Student: The target is protein erfK/srfK from the Bacillus cereus group: MSWNGRKIEKEQIGVLTLVDRADIYWQEPNGQLTKVKTVLPNERYPVYSKRKDGIYYIGNNSYIIDETGEKVRYEQIPSSILSNIYKRKYNVP

The starting design is a 65-residue minibinder: SRLRELRRERRELSREWDRAQAAIHSGGGRPPSAEEYARQREKLREYERRSRELADAYTAARAAQ

The predicted pose of the binder on its target:
Amino acid sequence: MSWNGRKIEKEQIGVLTLVDRADIYWQEPNGQLTKVKTVLPNERYPVYSKRKDGIYYIGNNSYIIDETGEKVRYEQIPSSILSNIYKRKYNVP
Amino acid sequence: SRLRELRRERRELSREWDRAQAAIHSGGGRPPSAEEYARQREKLREYERRSRELADAYTAARAAQ
Repeated sequence: MSWNGRKIEKEQIGVLTLVDRADIYWQEPNGQLTKVKTVLPNERYPVYSKRKDGIYYIGNNSYIIDETGEKVRYEQIPSSILSNIYKRKYNVP
Repeated sequence: SRLRELRRERRELSREWDRAQAAIHSGGGRPPSAEEYARQREKLREYERRSRELADAYTAARAAQ
């Protein structure tokens, strides 16, 4: 972790909105993904990282997986907004 | 109403899970013992069952509207 600009923390990069039922998977210490929650249409979840095969990290060692792209809608937070949030967070007088 | 009650129960269950997850990840870097992990897996299975049951009840109640 660096004092000179970037703090690596849980940073949200997007929002996931459910358009159909889906599942949350929890990654066990051995790396296995185990279903832990059923999520419903119109529920929203923060995304902290996004993989290209429809796997979304939503924090707390948990993922939503939508390989077909039919269950979720992903919205990336605009860079300008992320920059503004980051500036406020680290620009303490 | 039935839908409002189910939404509340889902929110309460989600908060319960979030607190449990935070406790697991708040440790000083030591992995849980085999016994601690087994207890966490039991809670994980129960949480999944409760979540699925509430989701099914909500889906059914909404379809009946």

Where do they meet?

Tutor: Two binder helices lie across the target's strand from K35 to V39. The target's W26, E28 and N60 lie toward one end of the site, and its L40, E43 and R21 toward the other. All structures and binding outcomes here are computed predictions, not measurements.

Student: So if I introduce R to F at position 10, W to F at position 17 and T to D at position 59, does binding go down?

Tutor: No, predicted binding rises sharply, and this becomes the working design. On the first helix, F10 trades arginine's polar contacts for packing against the target's V39, L40 and E43, while binder R7 and R11 take over pairing with E43. F17 keeps target V36 and exchanges W26 for K37. On the second helix, D59 turns a hydrogen bond with target R21 into a salt bridge. No swap can take sole credit.

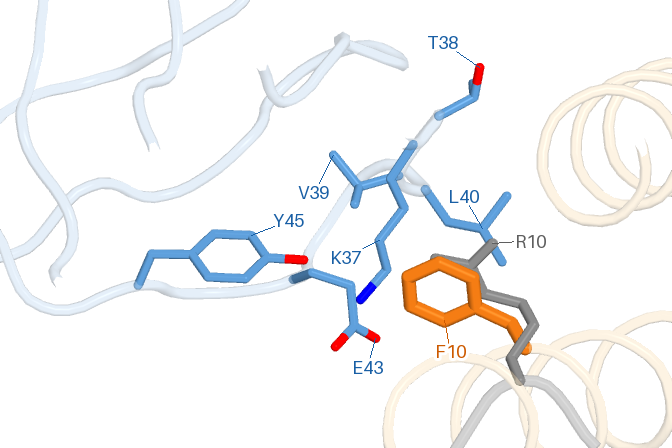
R to F at position 10, old side chain gray and new orange, with target residues including V39, L40 and E43 in blue. Dashes in these pictures mark polar contacts in a single prediction; the discussion ignores those that don't recur across predictions.

Student: What happens to binding if we go with Q to M at position 40?

Tutor: It is predicted to get much weaker. Neither side chain at this second-helix position holds a steady target contact. Binder F10 and Y58 lose some packing while other contacts appear, which doesn't readily explain the drop.

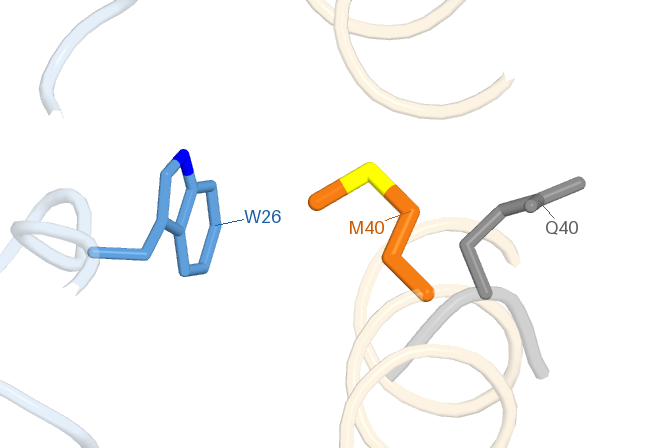
Q to M at position 40, with target W26.

Student: Relative to the working design, is a candidate with E to M at position 48, S to Y at position 51 and R to K at position 62 tighter or looser?

Tutor: Far looser in the prediction, with no reliable placement. Binder E48 had rested against target K35 and V36, and binder S51 had hydrogen-bonded to target T38's backbone, while binder R62 was peripheral. The effects of these second-helix swaps can't be separated.

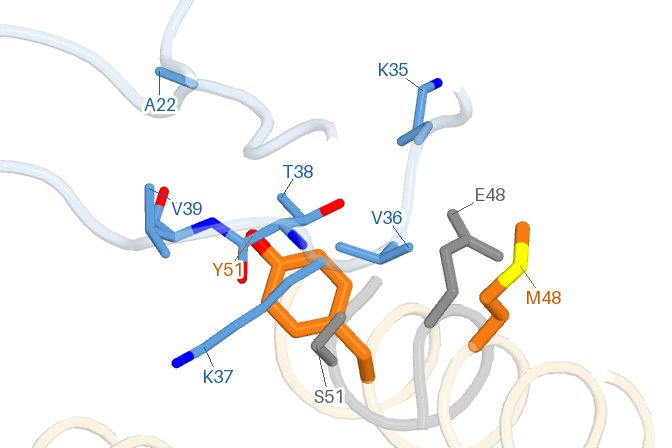
E to M at position 48 and S to Y at position 51, overlaid on the earlier pose, with target K35 to V39.

Student: If I introduce Q to L at position 21, does binding go down?

Tutor: No, it is predicted to go up, and we keep the swap. Glutamine hydrogen-bonded to target N60's backbone; leucine packs against N60 and W26, and binder H25 now bonds to that backbone. A nonpolar side chain probably suits the tryptophan ring.

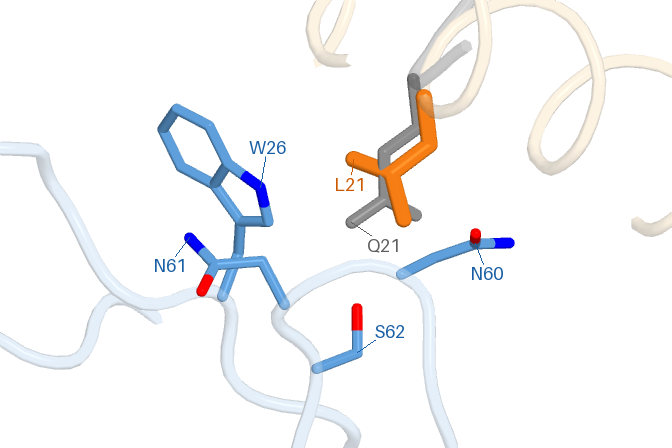
Q to L at position 21, with target W26 and N60.

Student: With that leucine in place, what happens with Q to M at position 40?

Tutor: Predicted binding again gets much weaker. Methionine now reaches target W26, where glutamine had no lasting contact, so the contacts leave this loss unexplained.

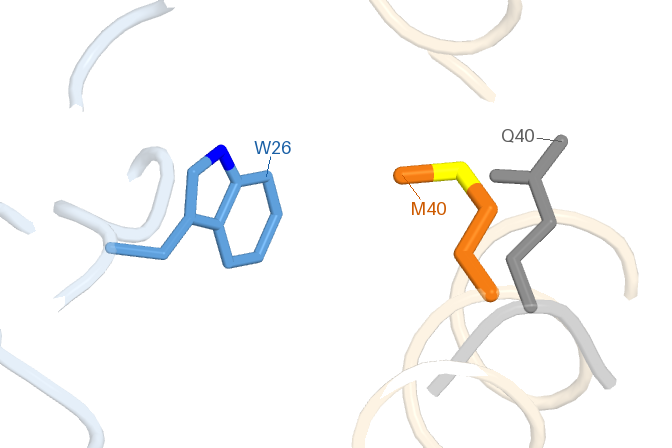
Q to M at position 40, with target W26.

Student: Is the candidate with R to M at position 7 tighter or looser?

Tutor: Much looser, as modelled. This first-helix arginine bonded to target P41's backbone and paired with E43. Methionine only grazes the target, and binder R11 loses its salt bridge too, suggesting that positive charge near E43 matters.

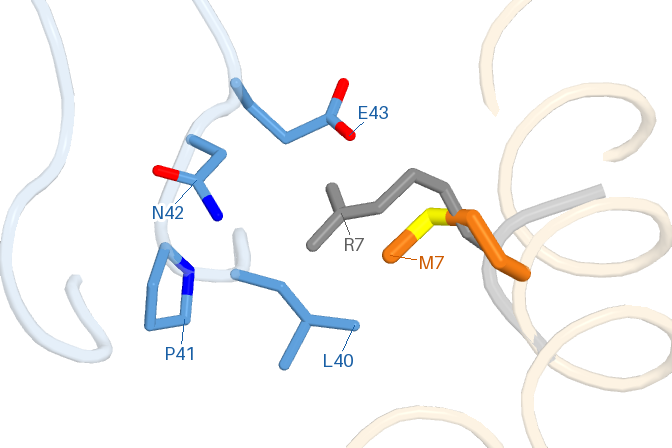
R to M at position 7, with target P41 and E43.

Student: Does binding drop with H to L at position 25?

Tutor: No, predicted binding holds about steady, and the working design keeps histidine. Leucine, late in the first helix, still touches target N60 but gives up the backbone hydrogen bond and the N61 contact, so those seem dispensable here.

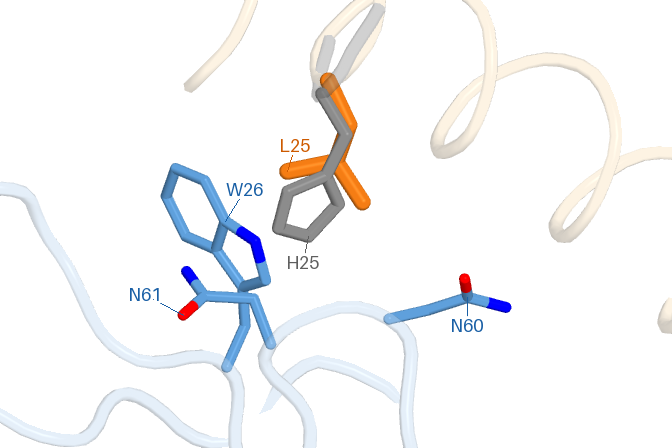
H to L at position 25, with target N60 and N61.

Student: What if we go with F to S at position 10, S to D at position 14 and D to R at position 59?

Tutor: Computed binding gets weaker. Binder S10 retains only target L40. Binder D14 gains a salt bridge to target K37, and binder R59 gains one to target D20 but sits beside the like-charged R21. Lost packing and repulsion may outweigh the new pairs.

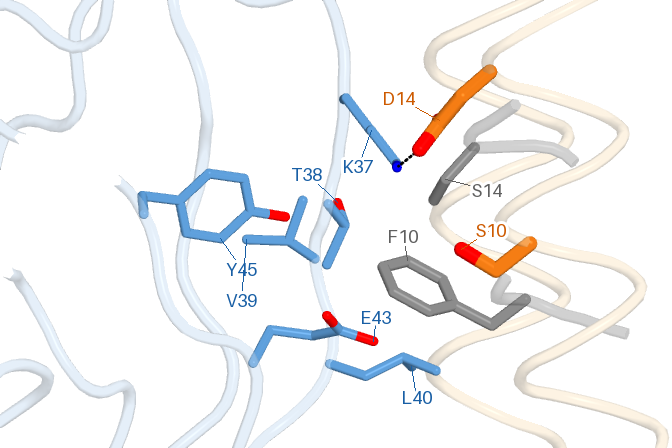
F to S at position 10 and S to D at position 14, with target K37, L40 and E43.

Student: Tighter or looser with A to Y at position 55?

Tutor: Far looser by prediction, with no dependable pose. This second-helix alanine sits against target T38, where there is probably no room for a ring.

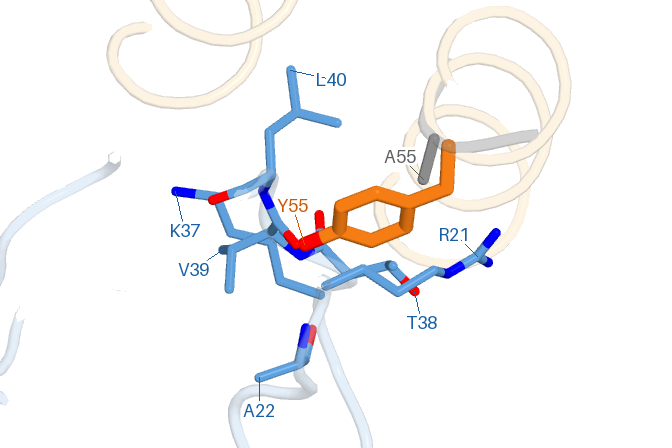
A to Y at position 55, overlaid on the earlier pose, with target T38 and L40.

Student: So if I introduce S to F at position 51, does binding go down?

Tutor: No, modelled binding goes up, making this the working design. Serine's contacts with target T38 disappear, hydrogen bond included, while phenylalanine lies against target K37, plausibly covering the lysine's hydrocarbon stem better. Binder H25 also gains a hydrogen bond to target W26.

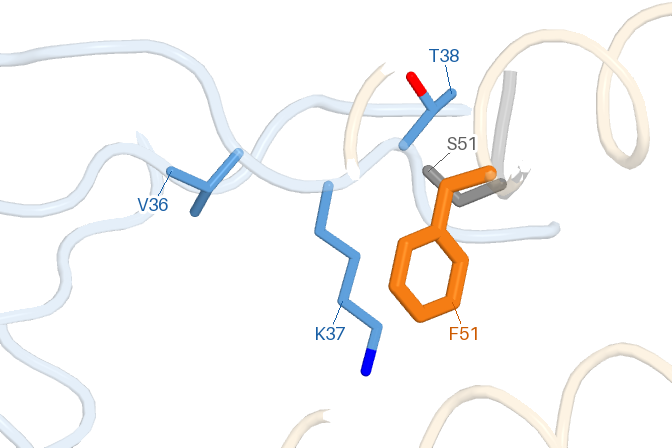
S to F at position 51, with target K37 and T38.

Student: What happens with F to M at position 17, L to I at position 44 and F to Y at position 51?

Tutor: Predicted binding falls steeply, and the placement becomes uncertain. Together the original residues covered the target's W26, V36 and K37 from both helices. Disturbing that central packing may be the cause, though no swap is isolated.

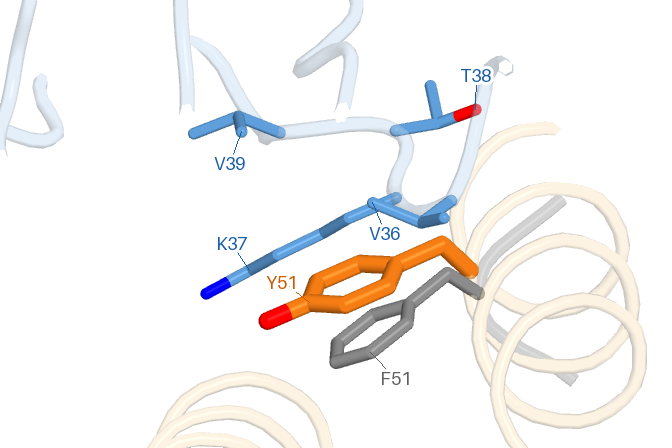
F to Y at position 51, overlaid on the earlier pose, with target V36 and K37.

Student: Is a candidate with F to M at position 10, H to N at position 25 and R to S at position 30 tighter or looser?

Tutor: Looser, the prediction says. Binder M10 keeps target L40 but loses K37, V39 and E43. Binder N25 hydrogen-bonds to target N60 instead of W26, and loop position 30 makes no steady contact either way. Salt bridges to target E43 and K35 also vanish, so several losses could contribute.

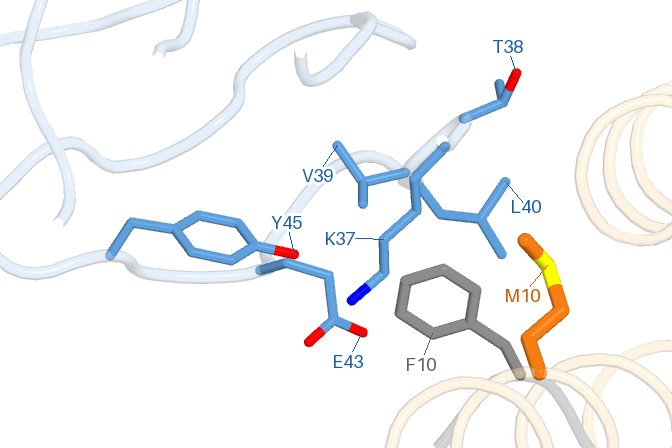
F to M at position 10, with target V39, L40 and E43.

Student: If I introduce H to W at position 25, R to H at position 41 and L to W at position 44, does binding go down?

Tutor: Yes, it is predicted to drop. Both tryptophans touch target W26, but these positions lose target N60, N61 and V36. Binder R41's salt bridge with target E28 goes too. Extra aromatic bulk apparently doesn't compensate.

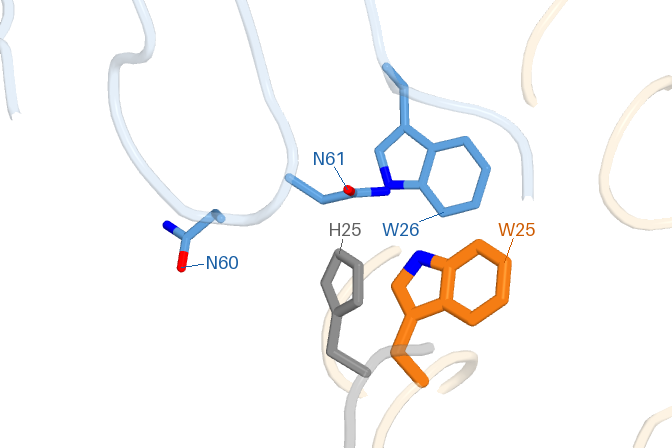
H to W at position 25, with target W26, N60 and N61.

Student: What happens with L to N at position 6, L to I at position 21 and R to I at position 52?

Tutor: Binding is expected to weaken greatly. Binder position 6 loses only a glancing contact with target L40, I21 still meets target W26 and N60, and I52 removes a positive charge near target K35. These contacts don't account for the result.

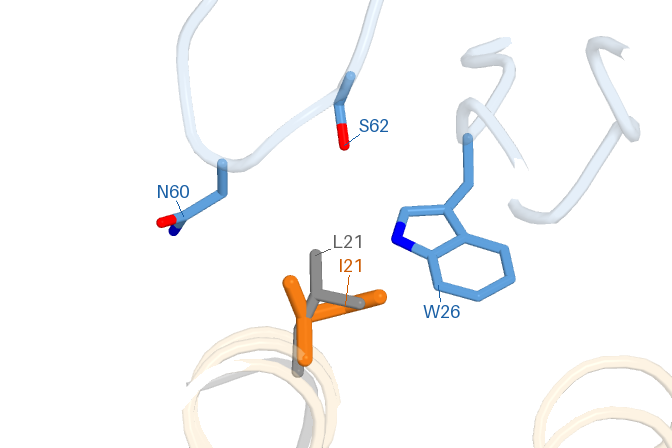
L to I at position 21, with target W26 and N60.

Student: Against the working design, is E to I at position 48 tighter or looser?

Tutor: Much looser, as computed. Isoleucine keeps target V36 but loses the packing and salt bridge with K35. The binder shifts, breaking hydrogen bonds to target K37 and W26, so the glutamate may help hold both helices in position.

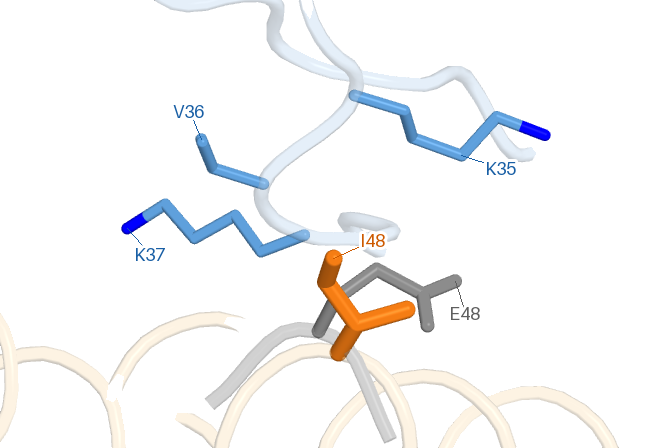
E to I at position 48, with target K35 and V36.

Student: Does binding go down with F to M at position 10 alone?

Tutor: Yes, predicted binding drops sharply, and no trustworthy pose emerges. A flexible chain probably can't replace the ring spanning target K37, V39, L40 and E43. Why the earlier candidate containing this swap suffers less is unclear.

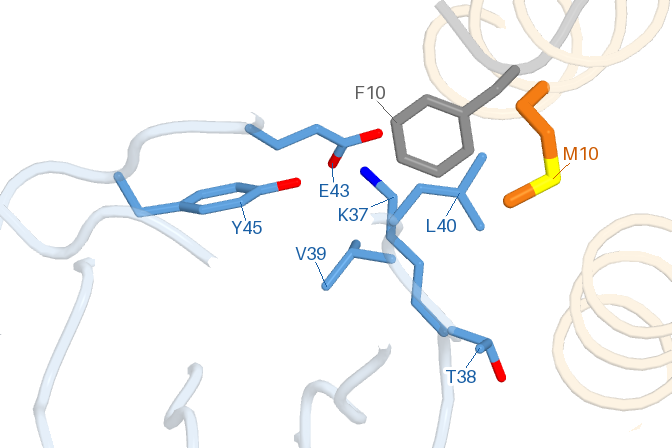
F to M at position 10, with target K37, V39, L40 and E43.

Student: What if we go with F to R at position 10, L to K at position 21 and F to T at position 51?

Tutor: Modelled binding gets far weaker, without a clear pose. Polar side chains replace nonpolar ones that covered the target's V39, L40, W26 and K37, which likely undermines packing across the site.

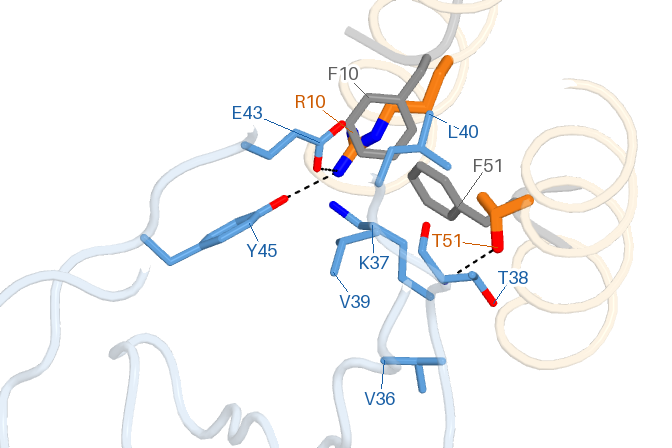
F to R at position 10 and F to T at position 51, with target K37, V39 and L40.

Student: Is the candidate with F to Y at position 10 tighter or looser?

Tutor: Far looser in the prediction, and its contacts can't be assigned reliably. Tyrosine adds only a hydroxyl, so phenylalanine's niche by target V39 and E43 may lack room or a bonding partner for it.

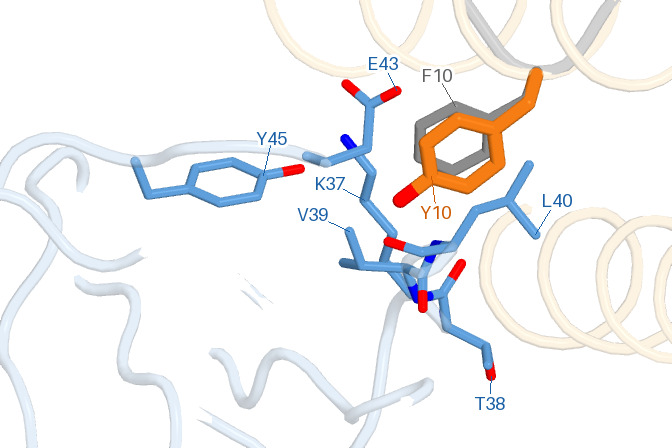
F to Y at position 10, overlaid on the earlier pose, with target V39, E43 and Y45.

Student: Which design comes out best overall?

Tutor: The one carrying F10, F17, L21, F51 and D59, predicted to bind far better than the start: SRLRELRREFRELSREFDRALAAIHSGGGRPPSAEEYARQREKLREYERRFRELADAYDAARAAQ

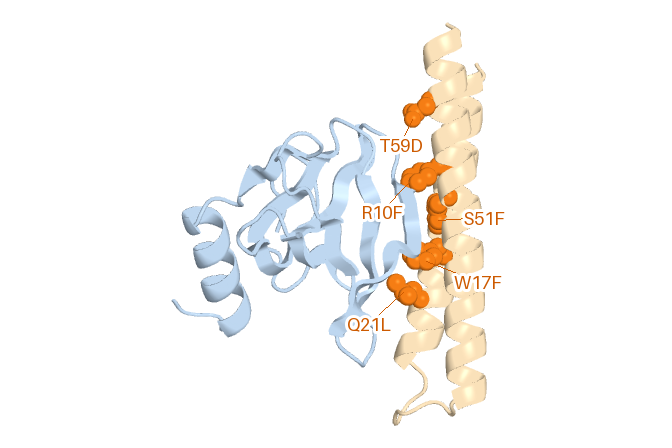
The final complex, target pale blue and binder pale orange, with side chains that differ from the start as orange spheres.

Student: So what does this target want from a binder?

Tutor: The predictions favor a nonpolar center flanked by complementary charges. Binder F10, F17 and F51 cover the target from V36 to L40, while binder L21 and L44 meet target W26. Around them, binder R7 and R11 pair with target E43, binder E48 with target K35, binder R41 with target E28, and binder D56 and D59 with target R21. Single swaps most directly support the binder's R7, F10, L21, E48 and F51, while position 25 tolerates leucine.

On the binder, the predictions disfavor removing the charge at 7 or 48, replacing phenylalanine at 10 even with tyrosine, and putting a large ring at 55. They also favor glutamine over methionine at 40, although that glutamine makes no steady contact with the target.